User: What surface does this nanobody cover on its target, a head-tail joining protein from Pandoraea?
Target: MPLDPSRFFEAFARHGLLDEAVVTLAGNVQPLEPVQVRFWQPDQPILGGKVIATSYGMEFQTADLPGLAKGAKVVIAGVTYTVARVPTKIDNGFFSHADLQK
Starting nanobody: QVQLQESGGGLVQAGDSLRLSCTTSGSLSSISITGWFRQAPGEEREFGASIISDGDTDYADSVKGRFTISRDNAKNTVYLQMNSLKAEDTAVYYCAAGSLDDDRSDAIFIYWGQGTQVTVSS

Here is the predicted structure of the unmutated complex.
């Protein structure tokens, strides 16, 4: 029985553990509906504190942003980032990671 | 590496109370959130209640005021106290635990139990 983790991602959001991202896909003018992401910044501990992040990034449910590509604009907390390269799928494709540039 | 074991499900009458338990085992250092979800036949799995490591709780509107989630850290157990049960509460209840900062990757990990059946008859 495949477990859809999307409902638990909502629980993280309810507790304020995620960030809201407003995404405009590459080549588009209109932003998508806001989505919840796990955002990190340079010098933020990641991997349970074993690694310090060296760049901006976000993890998101792949189904929330299926067309996300290099050049897309991502606004988090009023700051605009650009997707730096092709997002990477993880966890059998349920989640994806995107590198972000200011 | 995290295992979740639910217990406490069963058949009860409308208006009854029931307490579900979820015991976690394995490495717990990365668990940020534990919660209860439920799935009625033919429905999607639905959020019920959750509790985070600092003790903050949240509930779906459909159960707020009737259900209470709590944690006993000494027993590594999370409880769902269900009061004033209704026929529409009939579902398989799943315990779930999640981490945003797993030791072995920066991926979000979700751990699910096998589920326990709760049936409320009128």
């Amino acid at each position: 029985m495949p477990l859809d983790p999307s409902r638990f991602f909502e629980a993280f959001a309810r507790h304020g553990l995620l960030d809201e991202a407003v995404v405009t896909l590459a080549g588009n003018v209109q932003p998508l509906e806001p989505v919840q992401v796990r955002f990190w910044q340079p010098d933020q501990p990641i991997l349970g504190g074993k690694v310090i992040a060296t760049s901006y990034g976000m993890e998101f449910q792949t189904a929330d942003l299926p067309g996300l590509a290099k050049g897309a604009k991502v606004v988090i907390a009023g700051v605009t980032y650009t997707v730096a390269r092709v997002p990477t799928k993880i966890d059998n494709g349920f989640f994806s990671h995107a590198d972000l540039q200011k | 590496q995290v295992q979740l074991q639910e217990s406490g499900g069963g058949l009860v009458q409308a208006g009854d109370s029931l307490r579900l338990s979820c015991t976690t085992s394995g490495s717990l250092s990365s668990i940020s959130i534990t919660g209860w979800f439920r799935q009625a036949p033919g429905e999607e799995r639905e959020f019920g209640a959750s509790i985070i490591s600092d003790g903050d709780t949240d509930y779906a509107d459909s159960v707020k005021g009737r259900f209470t989630i709590s944690r006993d850290n000494a027993k590594n157990t999370v409880y769902l106290q269900m009061n004033s049960l209704k026929a529409e509460d009939t579902a398989v209840y799943y315990c779930a635990a999640g981490s945003l900062d797993d030791d072995r990757s920066d991926a979000i990990f979700i751990y699910w139990g096998q589920g326990t059946q709760v049936t409320v008859s009128s």

Reply: It covers a helix near the target's N-terminus, which presents Phe8, Ala11 and Phe12 alongside the polar Arg7, Arg14 and His15. The site continues over nearby loops and onto strands bearing Arg38, Glu59 and Phe95. Numbering is sequential along each chain and follows no antibody scheme. All structures and outcomes here come from a structural model, so they are likely but have not been confirmed by measurement.

User: Call the best design so far the incumbent, and make each candidate's edits to it. What does Leu100Asp do in the binder's CDR3?

Reply: Leu100Asp is predicted to impair binding. The leucine rests against the target's Phe12, Leu17, Leu18 and Arg38, and its backbone hydrogen-bonds to Arg38. With aspartate, no reliable pose emerges, probably because a charge suits this largely greasy patch poorly. The starting design remains the incumbent.

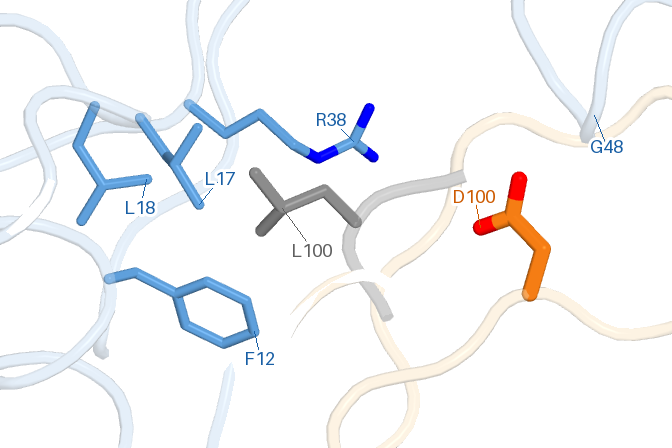
Leu100Asp near the target's Phe12, Leu17, Leu18 and Arg38, with the old side chain gray, the new one orange and target residues blue. Throughout, dashed lines are the polar contacts of just the one model drawn; the text follows the consensus of the predictions, so the two can differ.

User: What about Ile51His, Gly98Leu and Asp106Val together?

Reply: This candidate is predicted to bind worse and is dropped. Binder Ile51 only grazes the target's His15, and Gly98 grazes Phe8 and Phe12, while Asp106 touches Leu47 and hydrogen-bonds through its backbone to Arg38. The new complex is too uncertain to show which edit is responsible.

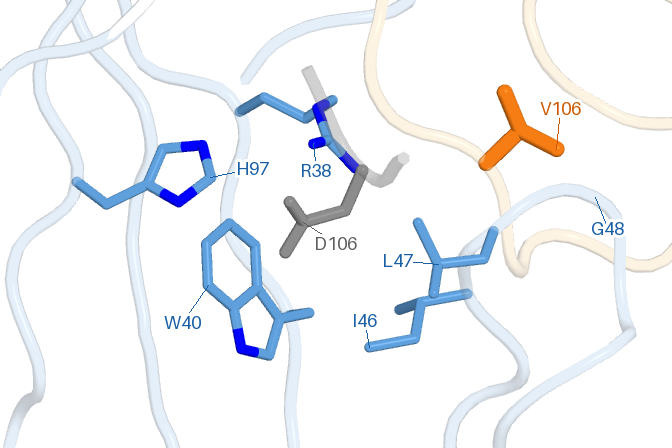
Asp106Val near the target's Arg38, Trp40, Ile46 and Leu47.

User: And Ile33Ser with Thr57Lys?

Reply: The pair is predicted to impair binding, so neither stays. Ile33, in CDR1, nestles against the target's Phe8, Ala11, Phe12 and His15, whereas Thr57 just brushes His15. The candidate has no dependable pose. Losing isoleucine's nonpolar bulk is a plausible cause, though the lysine could contribute.

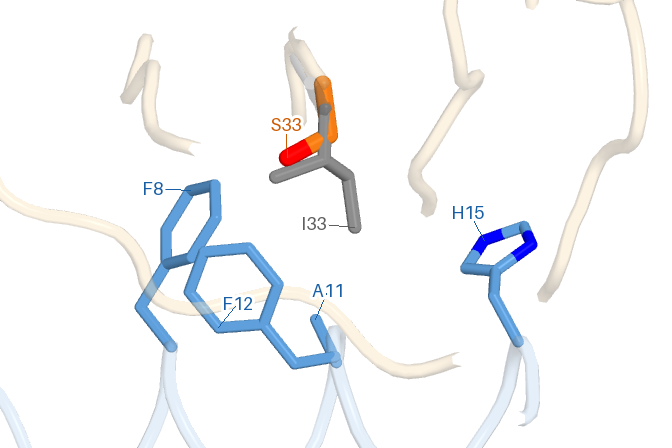
Ile33Ser beside the target's Phe8, Ala11, Phe12 and His15.

User: How does Ser32Leu fare in CDR1?

Reply: With Ser32Leu, the nanobody is predicted to bind better. Serine hardly reaches the target's Phe12, while leucine meets Leu47 in a shifted pose. Binder Leu100 also picks up Leu47 as it leaves Phe12, Leu17 and its packing with Arg38, and binder Asp106 gains a hydrogen bond to Trp40. The new nonpolar contact probably helps, although the rearrangement may matter too. This becomes the incumbent.

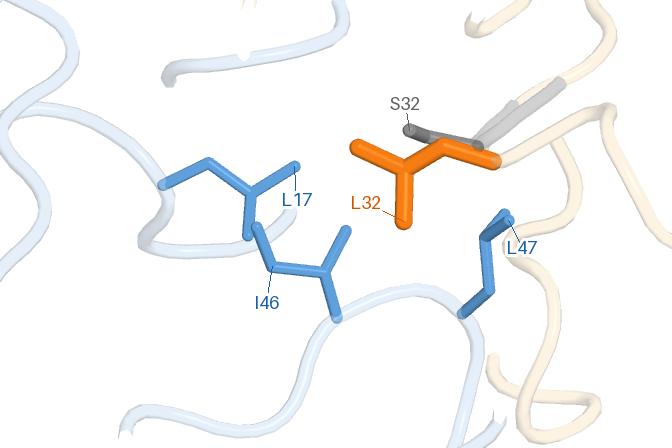
Ser32Leu near the target's Leu17, Ile46 and Leu47.

User: What happens with Asp101Ser and Asp106Leu in CDR3?

Reply: Together they are predicted to improve binding, and both are carried forward. Binder Asp101, originally paired with the target's Arg38, has no lasting contact in the incumbent, and neither does the serine. Leu106 gives up aspartate's hydrogen bond to Trp40 but keeps the backbone bond to Arg38, and it lies against Trp40, Ile46 and Ala53. That pocket seems to suit a hydrocarbon side chain, but the edits also remove negative charge, and neither is tested alone.

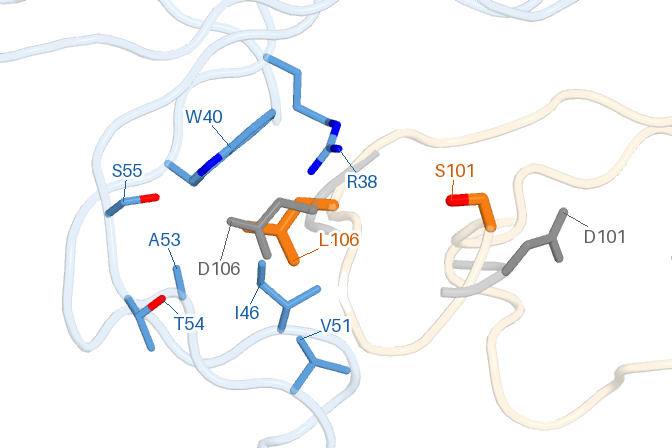
Asp106Leu and Asp101Ser, with the target's Arg38, Trp40, Ile46 and Ala53.

User: Does Asp56Thr in CDR2 change anything?

Reply: It is predicted to bind worse. The aspartate hydrogen-bonds to the target's His15, which threonine only skims in this candidate. Binder Ile110 gains a contact with the target's Asp91, apparently too little to offset the lost bond. The incumbent stands.

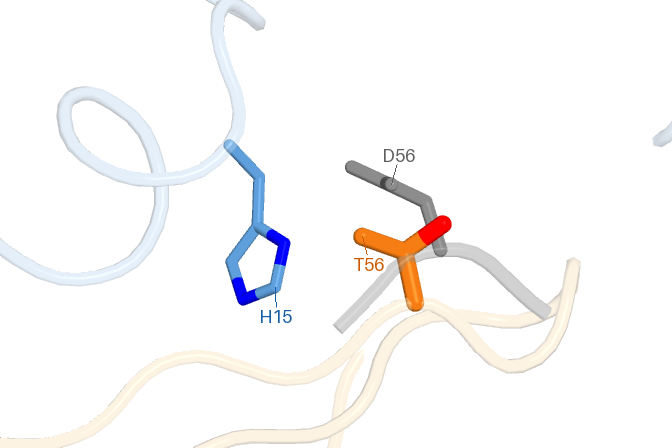
Asp56Thr next to the target's His15.

User: What of Ser50His, Asp58Glu and Gly98Trp?

Reply: These are predicted to impair binding severely and are discarded. In the incumbent, Ser50 hydrogen-bonds to the target's His15, Asp58 forms a salt bridge with Arg14, and Gly98 lies just within reach of Phe8. Every replacement is larger, so crowding is possible, but there is no trustworthy pose to confirm it.

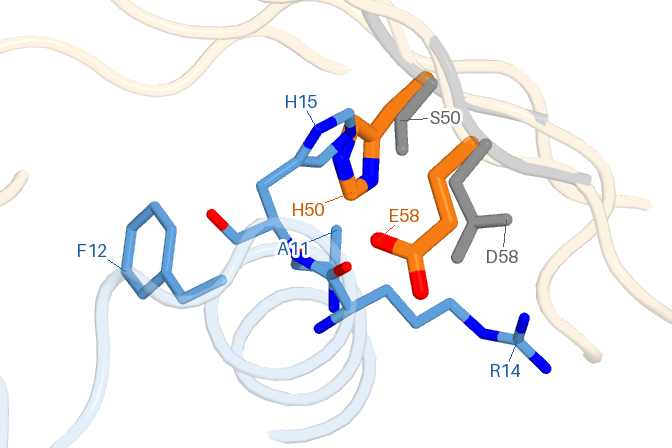
Asp58Glu and Ser50His by the target's Ala11, Phe12, Arg14 and His15.

User: And Ile52Met, in CDR2?

Reply: Ile52Met is predicted to bind far worse and is not kept. Isoleucine leans on the target's His15, and the longer methionine also reaches Ala11 and Phe12 as the pose moves. Binder Leu32 trades Leu47 for Phe12, Ile33 loses Ala11, and Glu44 loses its salt bridge to Arg7, while Asp54 gains a hydrogen bond to His15. A residue can touch more of the target without helping the design, though these exchanges don't clearly explain so large a drop.

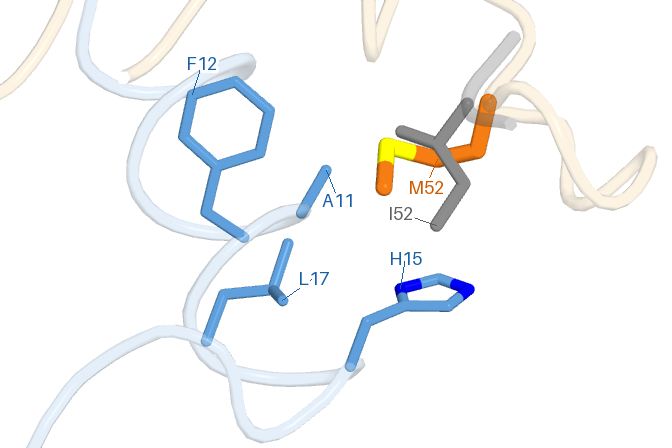
Ile52Met with the target's Ala11, Phe12, His15 and Leu17.

User: What does Ile108Thr do in CDR3?

Reply: It is predicted to bind about as well, so the incumbent stays. Both side chains touch the target's Phe12, and the backbone bond to Glu59 persists. Threonine replaces packing against Arg38 with hydrogen bonds to Arg38 and Glu59, while binder Ile110 loses a backbone bond to Asp91. Gains and losses seem to cancel at this partly polar spot.

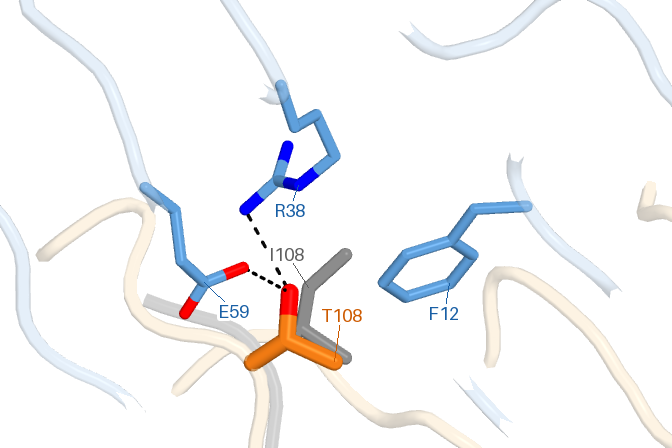
Ile108Thr among the target's Phe12, Arg38 and Glu59.

User: How about Ile52His?

Reply: Much worse binding is predicted, and the edit is dropped. Isoleucine's contact with the target's His15 gives way to a complex the model cannot place with confidence. A flat, polar ring may fit this space poorly.

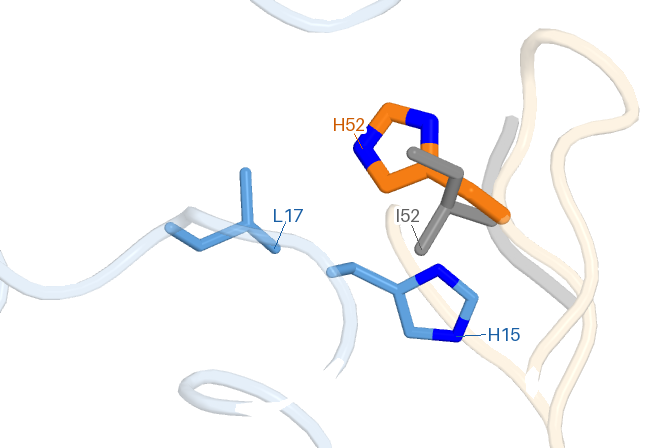
Ile52His near the target's His15 and Leu17.

User: And Ile33Asn?

Reply: Ile33Asn is predicted to impair binding sharply, so isoleucine stays. It covers the target's Phe8, Ala11 and Phe12, and no credible pose forms with asparagine. The two are similar in size, which suggests that this face of the helix needs a nonpolar partner.

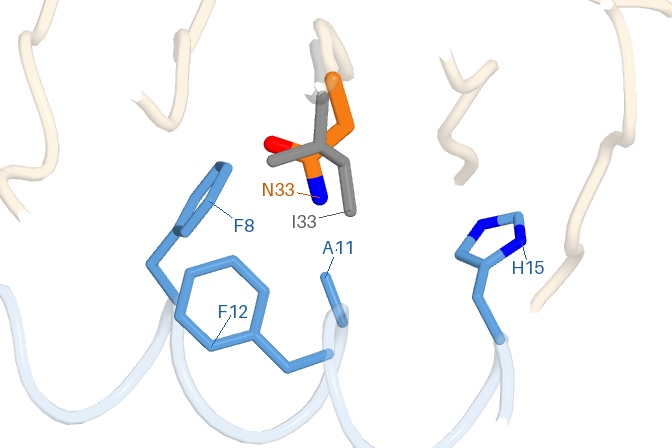
Ile33Asn facing the target's Phe8, Ala11, Phe12 and His15.

User: What if Ile33Pro, Gly35Asn and Asp56Ile come together?

Reply: The candidate is predicted to bind far worse and is set aside. It replaces the isoleucine on the target's helix, enlarges a glycine bordering Phe8, and removes the side chain that hydrogen-bonds to His15. Any of these could hurt, and the pose is too doubtful to separate them.

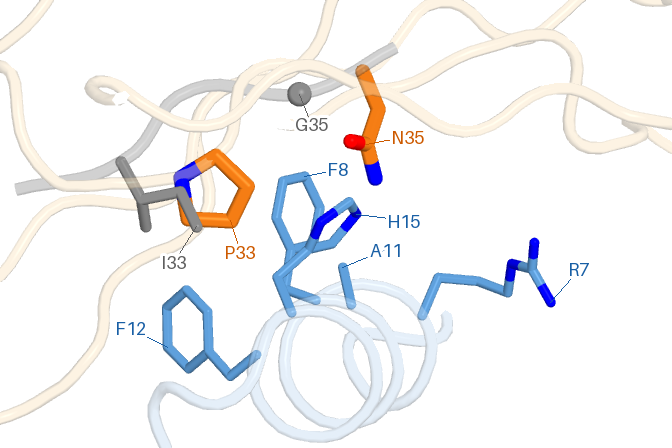
Ile33Pro and Gly35Asn near the target's Arg7, Phe8, Ala11 and Phe12.

User: What about Ile52Val?

Reply: That edit is predicted to impair binding greatly and is not carried forward. Valine is only one carbon smaller than the isoleucine resting on the target's His15, yet it yields no reliable pose. Since methionine also fares badly here, being nonpolar seems insufficient, and exact fit may matter.

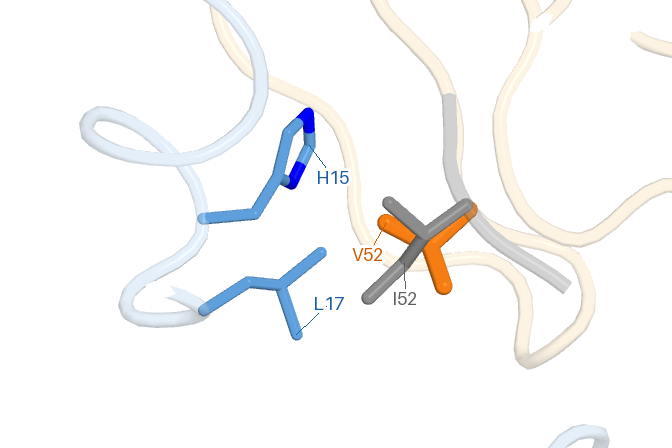
Ile52Val beside the target's His15 and Leu17.

User: And Ile52Phe with Asp58Glu and Gly98Ala?

Reply: The prediction is much worse binding, so the incumbent holds. These edits enlarge the residue on the target's His15, lengthen the acid paired with Arg14, and add a methyl group near Phe8. The model finds no convincing placement, and the individual effects are unknown.

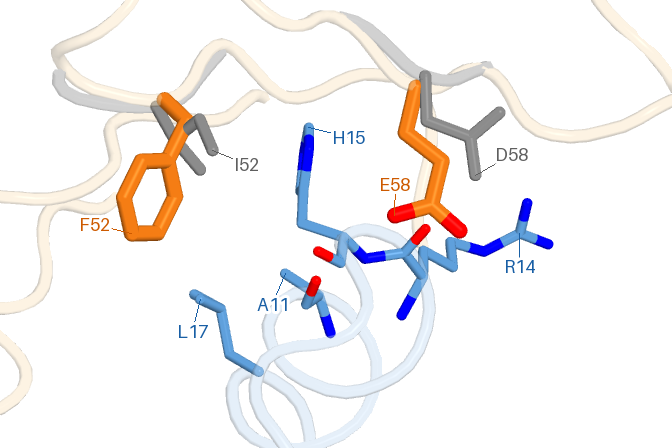
Ile52Phe and Asp58Glu with the target's Ala11, Arg14, His15 and Leu17.

User: What happens when Ile52Met, Asp56Thr and Ala107Gly are combined?

Reply: This candidate is predicted to bind better and becomes the incumbent. Met52 keeps isoleucine's contact with the target's His15, and Thr56 both hydrogen-bonds to that ring, as aspartate does, and rests against it. In CDR3, Ala107 touches the target's His97, whereas glycine only brushes Arg38, Trp40 and Glu59. The pose shifts: binder Leu32 moves from Leu47 to Phe12, Ile33 loses Ala11, and Asp58 takes over from Glu44 in the salt bridge to Arg7.

The methionine and threonine are each predicted to impair binding alone, so context matters. They may suit each other, or glycine's flexibility may let the binder settle differently, but no candidate distinguishes these explanations.

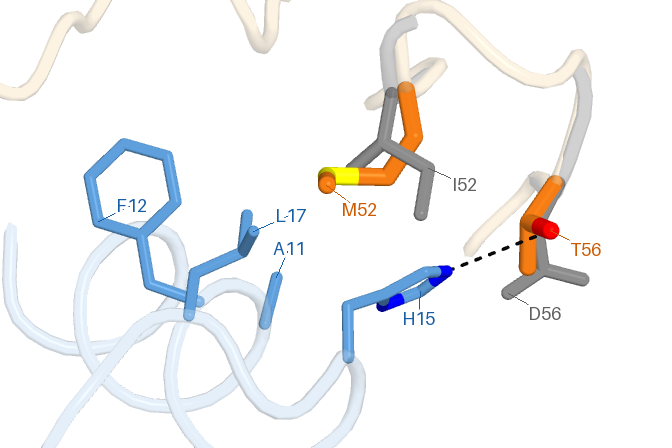
Ile52Met and Asp56Thr around the target's Ala11, Phe12, His15 and Leu17.

User: How do Ile33Phe and Ser105Arg fare?

Reply: They are predicted to impair binding heavily, and both are dropped. Ile33 now sits on the target's Phe8 and Phe12, while Ser105 skirts Ile46 and Val51. No dependable pose results. The ring may be too bulky, or the arginine may be unwelcome beside a nonpolar loop.

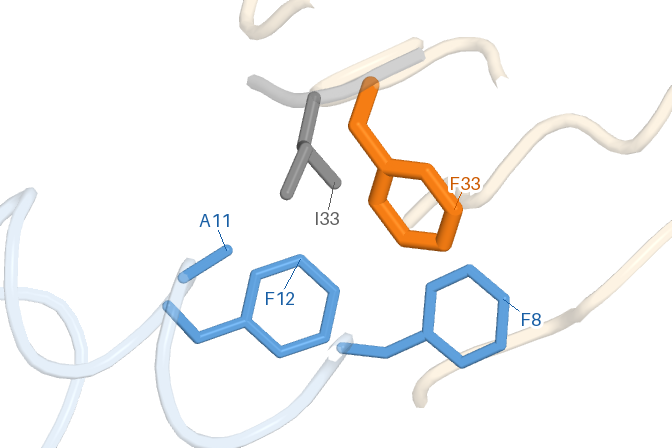
Ile33Phe against the target's Phe8, Ala11 and Phe12.

User: What does Asp102Pro do in CDR3?

Reply: With proline, the design is predicted to bind far worse, so aspartate stays. Asp102 scarcely meets the target's Ile46 and Val51, and proline makes no consistent contact. Elsewhere, binder Leu100 loses Leu18 and its backbone bond to Arg38, and Tyr59 loses its backbone bond to Arg7, although Ile108 gains Phe12. Proline restricts the backbone and may bend the loop out of its useful shape.

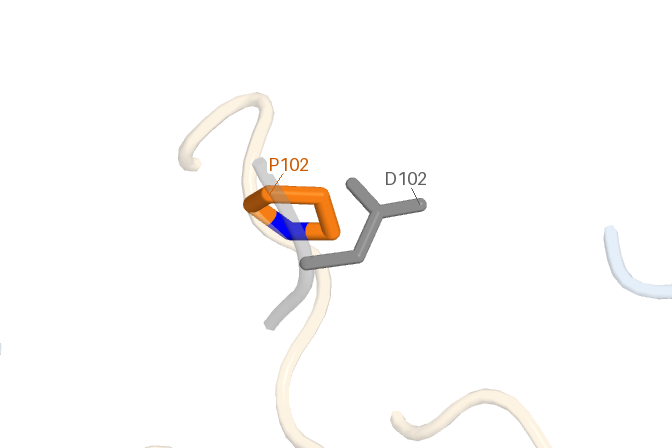
Asp102Pro, with no target residue close enough to be drawn.

User: And Ser29Leu in CDR1?

Reply: Ser29Leu is predicted to improve binding, giving a new incumbent. Serine and leucine alike make only glancing contact with the target's Leu47. Framework Phe37 gains a contact with the target's Pro5, but the contacts don't clearly account for the benefit.

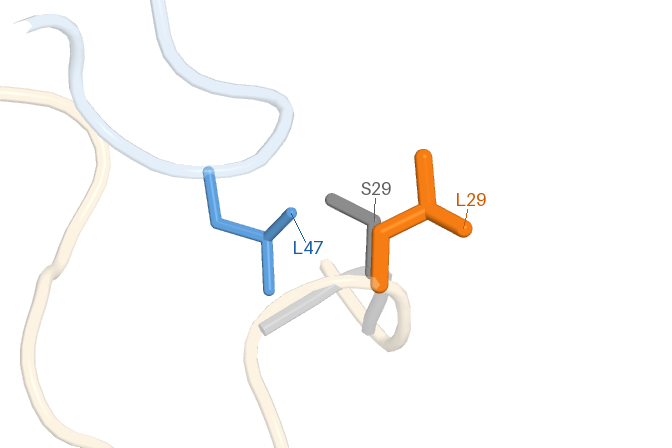
Ser29Leu near the target's Leu47.

User: What about Gly98Glu in CDR3?

Reply: It is predicted to bind much worse and is discarded. The glycine sits at the edge of the target's Phe8 and Phe12, and glutamate leaves no trustworthy pose. Candidates carrying leucine, tryptophan or alanine here also fare poorly, albeit with other edits. There may be little room for a side chain, or the loop may need glycine's flexibility.

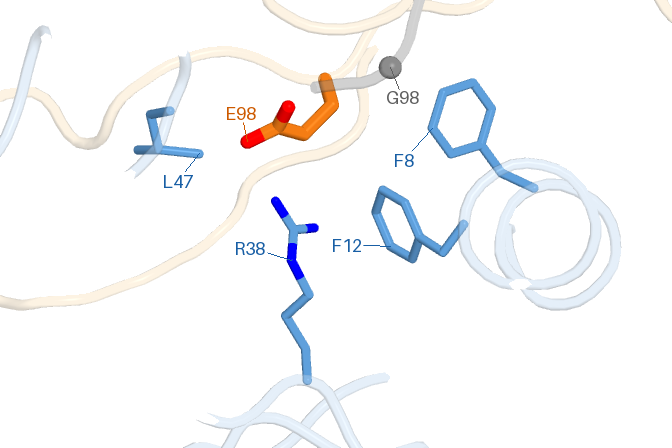
Gly98Glu near the target's Phe8, Phe12, Arg38 and Leu47.

User: Which design is best overall?

Reply: The incumbent carrying Ser29Leu, Ser32Leu, Ile52Met, Asp56Thr, Asp101Ser, Asp106Leu and Ala107Gly. It is predicted to bind far better than the starting design, and its interface is modelled with confidence.
Final nanobody: QVQLQESGGGLVQAGDSLRLSCTTSGSLLSILITGWFRQAPGEEREFGASIMSDGTTDYADSVKGRFTISRDNAKNTVYLQMNSLKAEDTAVYYCAAGSLSDDRSLGIFIYWGQGTQVTVSS

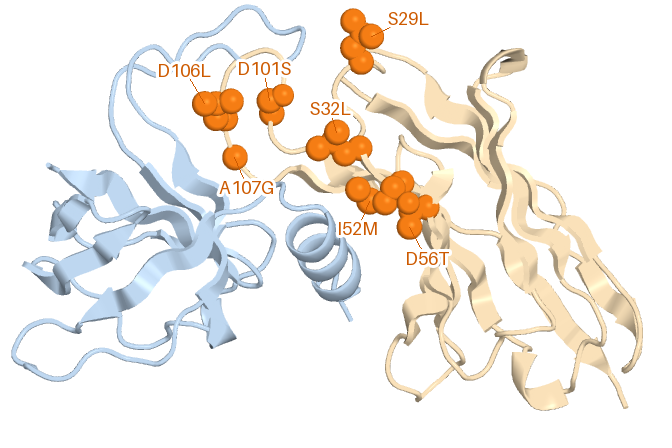
The final complex, with the target pale blue, the binder pale orange and the side chains that differ from the start as orange spheres.

User: So what does this target want from a binder?

Reply: The predictions favor nonpolar cover for the target's Phe8 and Phe12, supplied by binder Leu32, Ile33 and Leu100, with Leu100 extending to Leu17 and Leu18. Binder Phe37, Ile110 and Trp112 continue that cover toward the target's N-terminus, though no edit tests them. Leu106 suits the patch at the target's Trp40 and Ile46, and leucine is favored at binder position 29 for less evident reasons.

Polar contacts border this core. Binder Asp58 pairs with the target's Arg7 and Arg14, and the backbones of Leu100 and Ile108 bond to Arg38 and Glu59. Position 108 tolerates threonine in the one setting tried. At the target's His15, the predictions favor a nonpolar side chain at binder position 52 and a hydrogen-bonding one at 56, with methionine and threonine succeeding only together and alongside Gly107.

They disfavor a polar residue at binder position 33, an acid at 100, proline at 102, replacing Gly98, and isolated edits at 52 or 56.